How can a nanobody grip a site made largely of beta strands, where oily and aromatic side chains alternate with charged ones? It has to cover the nonpolar patches, satisfy exposed backbone groups and accommodate the charges between them. The target here is a DUF4097 domain-containing protein from Clostridium, possibly a single domain of it. No binding measurements enter this account: every structure and every effect is a prediction.

Target sequence: MKNSSGNFDLKGKSGKVIVDYKEFENQNINIETLSGSVTLELPRTAEFFIEAETSSGKFQTDFPIKMAEDTDKRNIRGEVGGKNNKVSIKTSSGSMKILKK

Starting nanobody: QVQLVESGGGLVQPGGSLRLSCAASGFQSDDSHTAWFRQAPGKEREGVSWLSRDEGVRTYVDSVKDRFTISRHNANNTVYLQMNMLKPEDTAIYYCAANPNNRAPLFTDGFDYWGQGTQVTVSS

Backbone model:
């Protein structure tokens, strides 16, 4: 099995981090934190599948996500355009933002 | 043998700039995820900035965004941290870290190799 050329896997405990992508094609993102907050800044044309999970955090995005039926406040699954990128973000209490650059 | 050696620390006034270098040996920097961490007196070590193996992603802790820039020069196998608009709260020992043979590393806990650190002191 070939690895994706753009794998990005980040795991932390706390703090606020900003993850900035210059280009966004064939990327697999996996971000996991406890109380930290994550802001993912993507090109305006980004297309991706998103899975976001939190125990008590909040999810925000300015992308037009088509939500899956099993989405709820704590477990968000959806798509923005096609599926050429995959984004998985998990927090316990931190906020999760996916924003256009 | 994998080795990371930081340099470029020192004493600087608030508002000043420093450029930290992390010279790598025993692996190719373009085949590893690299990061800068820092530890202020009496505090836990915290991540500062992270650079993906393919350089497609740069990560920063919020408090240094727009002031610090991480970069890599593959020809000399060195990772840099350009620090501008330095503040007293940036005072810390700065560490370079790498994960040269793995999939994407953990941001704070998954790095296999560490430098010995370089002191940055921001004081008027």

Residues are numbered sequentially along each chain, without an antibody numbering scheme. Each design is made from the best design so far and compared with it.

Q: The binder's Val57, in CDR2, rests against the target's Phe8 and Tyr21. What does Val57 to Trp do?

A: The design scores below the start and has no reliable binding mode. The indole may be too bulky for the space beside these rings.

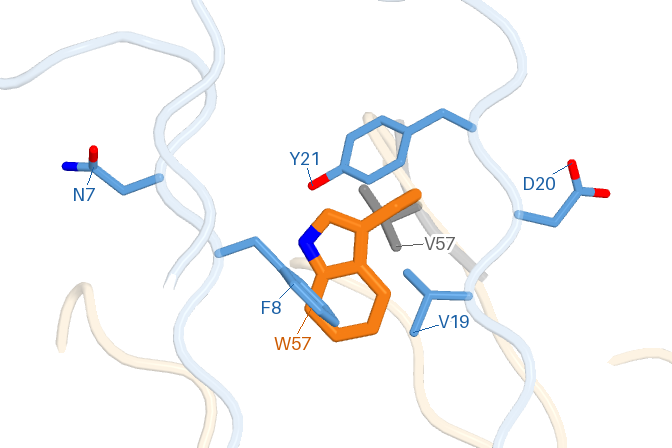
Val57 to Trp, laid onto the earlier pose near Phe8 and Tyr21, with the old side chain gray, the new one orange and target residues blue. Dashes in these pictures mark polar contacts in a single prediction; the text follows the consensus of the predictions, so the two can differ.

Q: In CDR3, Leu106 leans on the target's Lys11. How does Leu106 to Tyr fare?

A: Predicted affinity is essentially unchanged, so leucine stays. Tyrosine only grazes the target's Asp9 and Lys11, apparently making little use of its ring.

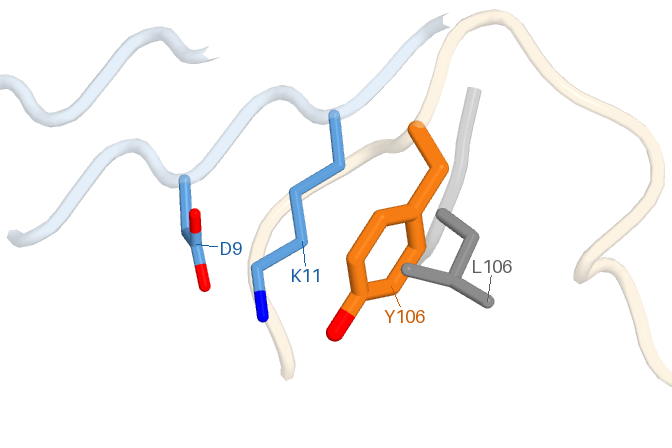
Leu106 to Tyr near Asp9 and Lys11, with the old binder laid onto the new pose.

Q: What about Arg58 to Pro, Pro105 to Ser and Phe107 to Tyr together? Arg58 shares a backbone hydrogen bond with the target's Asp20, and Pro105 brushes its Asp9 and Leu10. Phe107 contacts its Leu10, Lys11 and Val17, with a backbone bond to Lys11.

A: The modelled interface deteriorates. The binder's placement becomes uncertain, and no single mutation can be blamed.

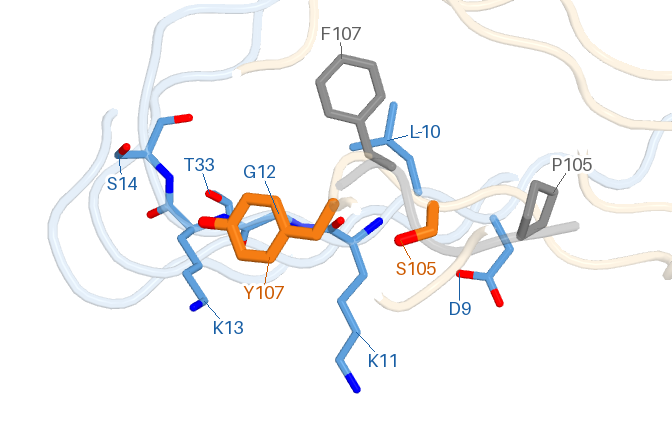
Phe107 to Tyr and Pro105 to Ser, laid onto the earlier pose near Asp9, Leu10 and Lys11.

Q: What follows from Val57 to Thr, Leu106 to Ser and Thr108 to Ser? Val57 meets the target's Phe8 and Tyr21, Leu106 meets its Lys11, and Thr108 has no lasting contact.

A: This is expected to be a weaker binder, with no dependable pose. Making two nonpolar contact residues polar may be responsible.

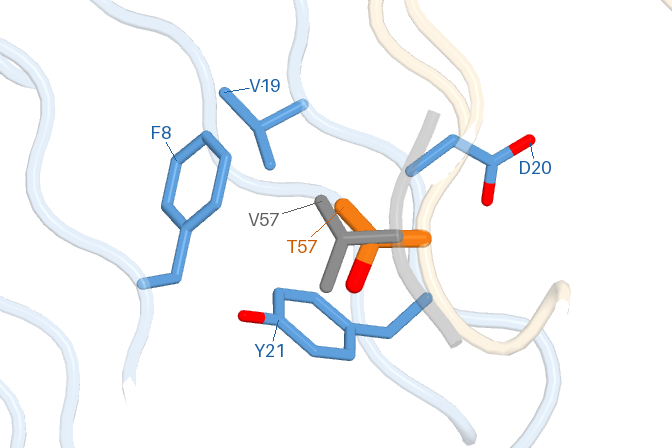
Val57 to Thr near Phe8, Val19 and Tyr21.

Q: Ala104, in CDR3, sits against the target's Phe8 and Asp9. What happens with Ala104 to Leu?

A: Predicted affinity increases, and this becomes the best design so far. Leu104 contacts Phe8 but no longer Asp9. Its longer hydrocarbon side chain probably covers more of the aromatic ring than a methyl group can.

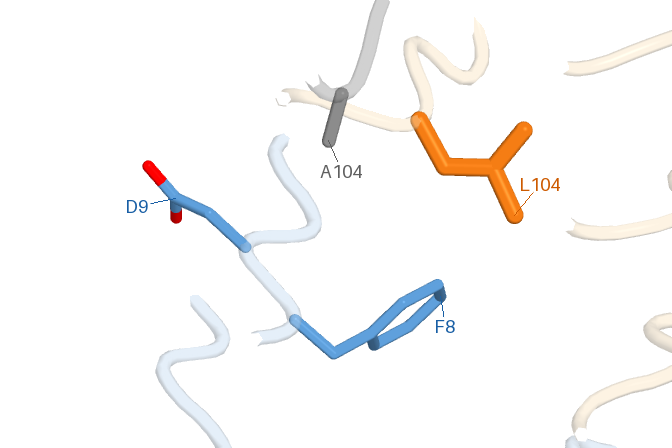
Ala104 to Leu near Phe8 and Asp9, with the old binder laid onto the new pose.

Q: With Leu104 in place, Pro105 has no persistent target contact. What does Pro105 to Ser do alone?

A: It scores far below the best design so far, and the pose becomes unreliable. Contacts do not explain this, though proline may help shape this version of the loop.

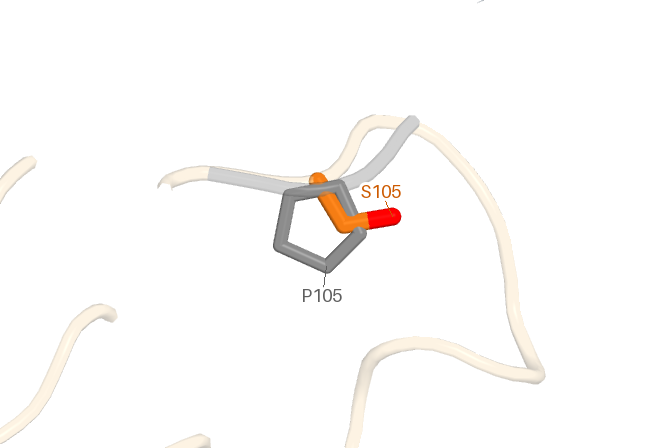
Pro105 to Ser, with no target residue close enough to be drawn.

Q: Arg58, in CDR2, bonds backbone to backbone with the target's Asp20. How does Arg58 to Ala compare?

A: The design is expected to be a weaker binder. The hydrogen bond survives, so the contacts leave the loss unexplained.

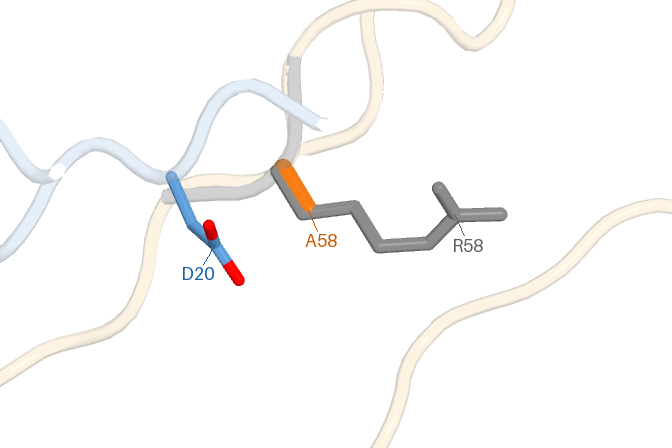
Arg58 to Ala beside Asp20.

Q: What of Asp54 to Ile, Asn102 to Phe and Leu106 to Ile? Asp54 has no regular partner, Asn102 skims the target's Asn3, and Leu106 now lies against its Leu10.

A: The modelled interface deteriorates sharply, leaving no trustworthy pose. New hydrophobic groups or altered branching at 106 could be the cause, but their effects cannot be separated.

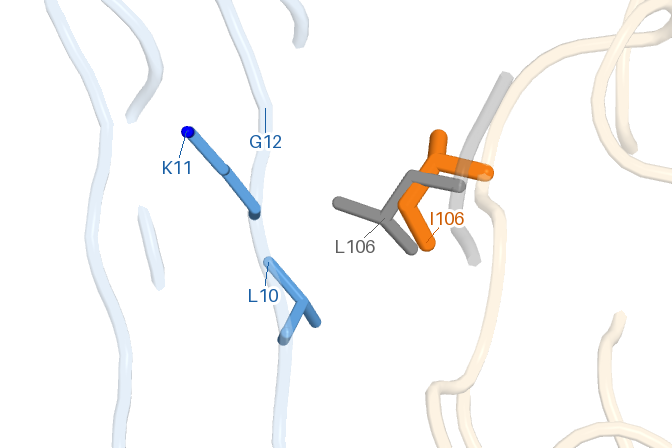
Leu106 to Ile near Leu10, Lys11 and Gly12.

Q: The binder's Asp31 (CDR1), Ser52 and Arg53 (CDR2) make no sustained contact with the target. What comes of Asp31 to Trp, Ser52 to Leu and Arg53 to Lys?

A: Predicted affinity decreases steeply, and the binder has no clear placement. There are no contacts to explain it, although added bulk might distort the loops.

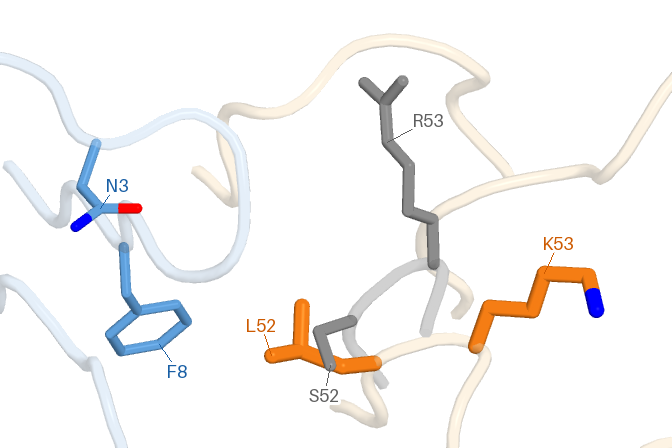
Ser52 to Leu and Arg53 to Lys near Asn3 and Phe8.

Q: Arg58 still has its backbone bond to the target's Asp20. What does Arg58 to Pro do alone in the Leu104 design?

A: It scores far below that design, with no reliable pose. Proline restricts the backbone, which may be unfavorable in this sequence context.

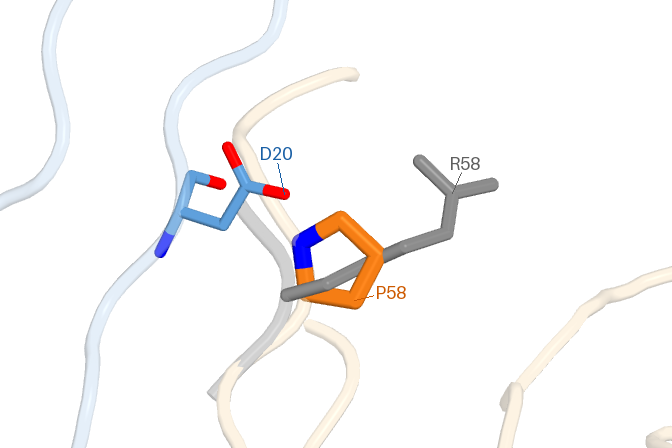
Arg58 to Pro, laid onto the earlier pose beside Asp20.

Q: Arg103, in CDR3, makes glancing contact with the target's Asp9. What is the effect of Arg103 to Gln?

A: The two score about level, and arginine is kept. Glutamine finds no steady partner, suggesting that the light contact contributes little at this stage.

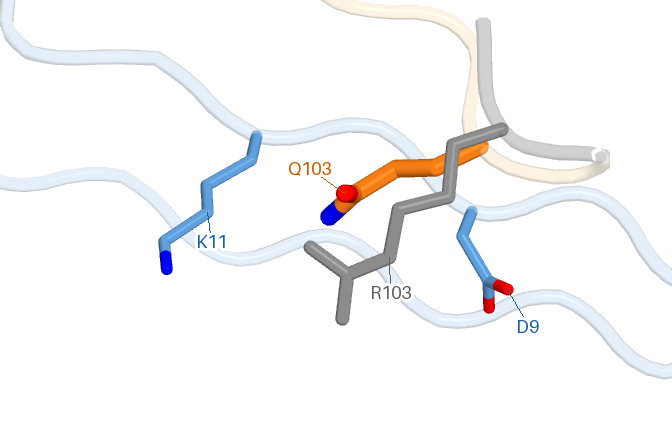
Arg103 to Gln near Asp9 and Lys11.

Q: In CDR3, Pro105, Asp109 and Gly110 all lack lasting target contacts. What happens with Pro105 to Ser, Asp109 to Glu and Gly110 to Asp?

A: The modelled interface improves, and all three mutations are carried forward with Leu104. Ser105 brushes the target's Asp9, while Glu109 and Asp110 make no consistent contact. The combination may reshape the loop. Since Ser105 alone scores much lower, its effect seems to depend on one or both companions.

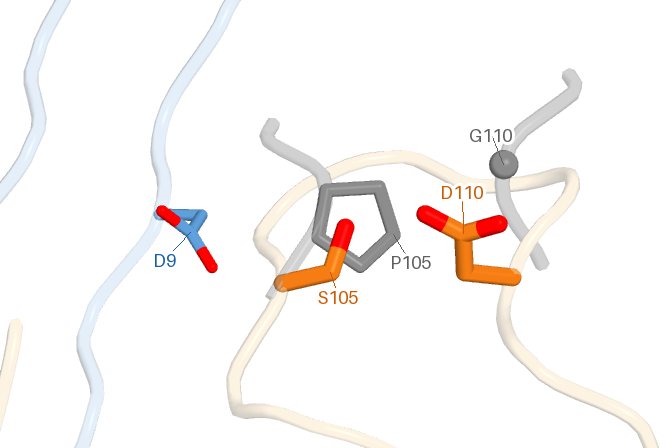
Pro105 to Ser and Gly110 to Asp, with the target's Asp9.

Q: Arg103 now lies against the target's Asp9 and forms a salt bridge with it. How does Arg103 to Glu fare?

A: Predicted affinity decreases. Glu103 puts a negative charge near Asp9, probably replacing attraction with repulsion. Elsewhere, the binder's Tyr60 gains a contact with the target's Ile18, while the binder's Asp62 loses one.

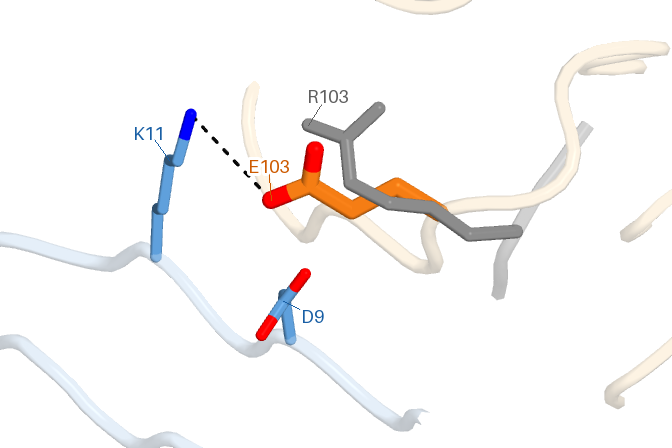
Arg103 to Glu near Asp9 and Lys11.

Q: Leu106 now nestles against the target's Leu10 and Val17. What does Leu106 to Phe do?

A: This is expected to be a much weaker binder, and its pose is uncertain. Tyrosine is tolerated in the starting design, but the closer fit here may leave no room for a rigid ring.

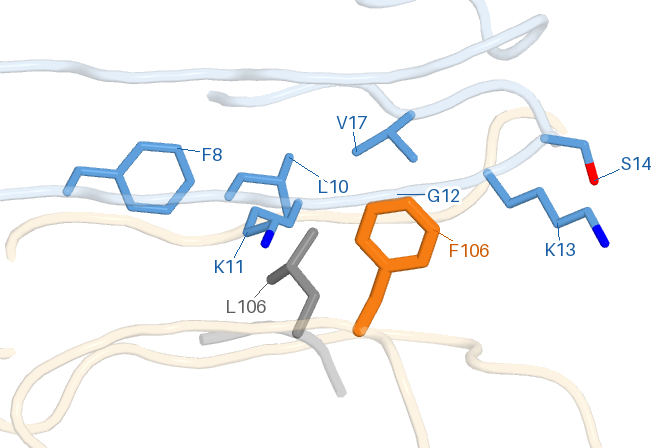
Leu106 to Phe near Leu10, Lys11 and Val17.

Q: Thr34, in CDR1, has no steady contact with the target. What about Thr34 to Met?

A: Predicted affinity holds roughly constant, so threonine remains. Methionine does not engage the target either, which likely explains the indifference.

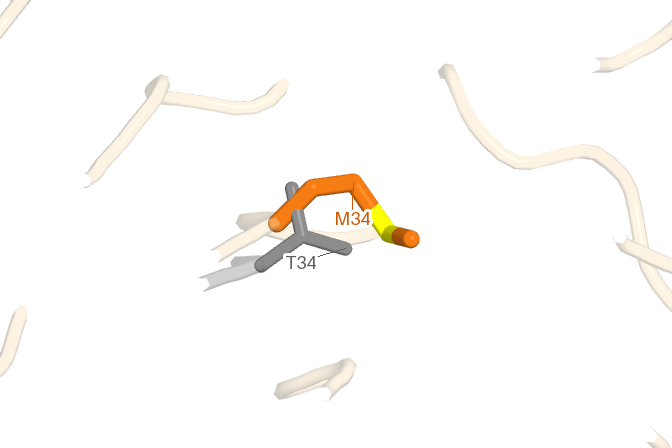
Thr34 to Met, with no target residue close enough to be drawn.

Q: Arg58 retains its backbone bond to the target's Asp20. What does Arg58 to Pro do alongside Leu104, Ser105, Glu109 and Asp110?

A: The modelled interface improves greatly, and the mutation is kept. Pro58 preserves the bond, necessarily through its carbonyl since it has no amide hydrogen, and also presses against Asp20.

The binder's Lys65 gains contact with Asp20, Arg103 reaches the target's Lys11, and Leu104 adds a backbone bond to Lys11. A backbone bond between the binder's Gly56 and the target's Lys22 is lost. Given the opposite result before the three CDR3 mutations, proline probably stabilizes an arrangement that needs the altered loop.

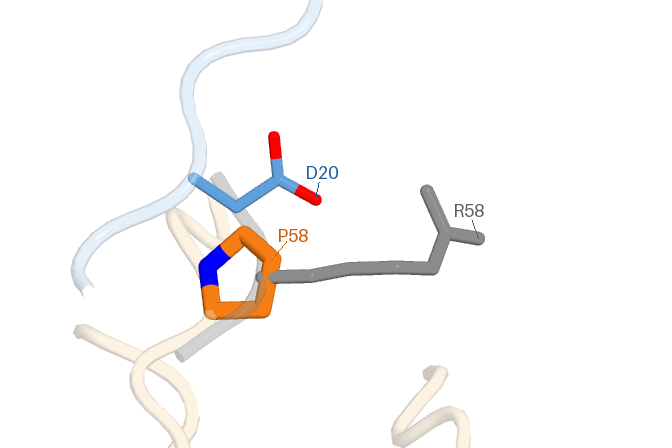
Arg58 to Pro beside Asp20.

This last design is the best overall. It carries Arg58 to Pro, Ala104 to Leu, Pro105 to Ser, Asp109 to Glu and Gly110 to Asp, and scores far above the start, with a confidently predicted interface.

Final nanobody: QVQLVESGGGLVQPGGSLRLSCAASGFQSDDSHTAWFRQAPGKEREGVSWLSRDEGVPTYVDSVKDRFTISRHNANNTVYLQMNMLKPEDTAIYYCAANPNNRLSLFTEDFDYWGQGTQVTVSS

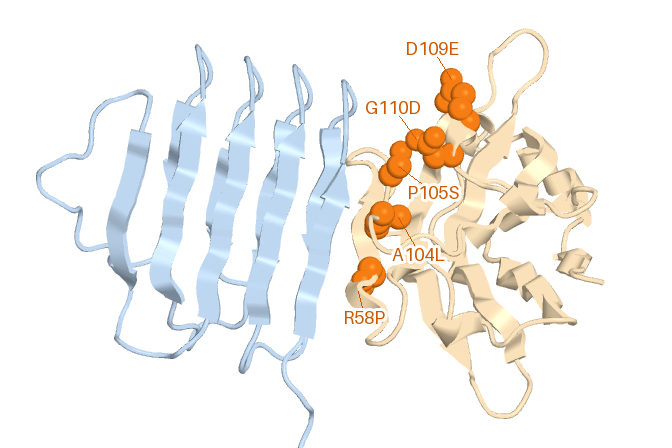
The whole final complex, with the target pale blue, the binder pale orange and the side chains that differ from the start as orange spheres.

For this target, the predictions favor backbone pairing along two stretches. The binder's Pro58, Tyr60 and Asp62 bond to the target's Asp20, Ile18 and Lys16, while Leu104 and Leu106 bond to its Asp9 to Lys11 segment.

Nonpolar contacts surround those bonds. The models favor compact Val57 against the target's Phe8 and Tyr21, Leu104 against Phe8 and Leu10, and Leu106 against Leu10 and Val17. The binder's Trp50, Ser52 and Thr59 also cover this patch, and Phe107 lies along the target's Lys11 to Lys13. Positive side chains suit the acidic spots: Arg103 pairs with the target's Asp9 and Glu32, and Lys65 with its Glu41.

The predictions argue against tryptophan at binder position 57, an acid at 103, and phenylalanine at 106 once the loop fits closely. They favor Pro58 and Ser105 only in context, with Glu109 and Asp110 present; either one added alone to the Leu104 design scores far below it.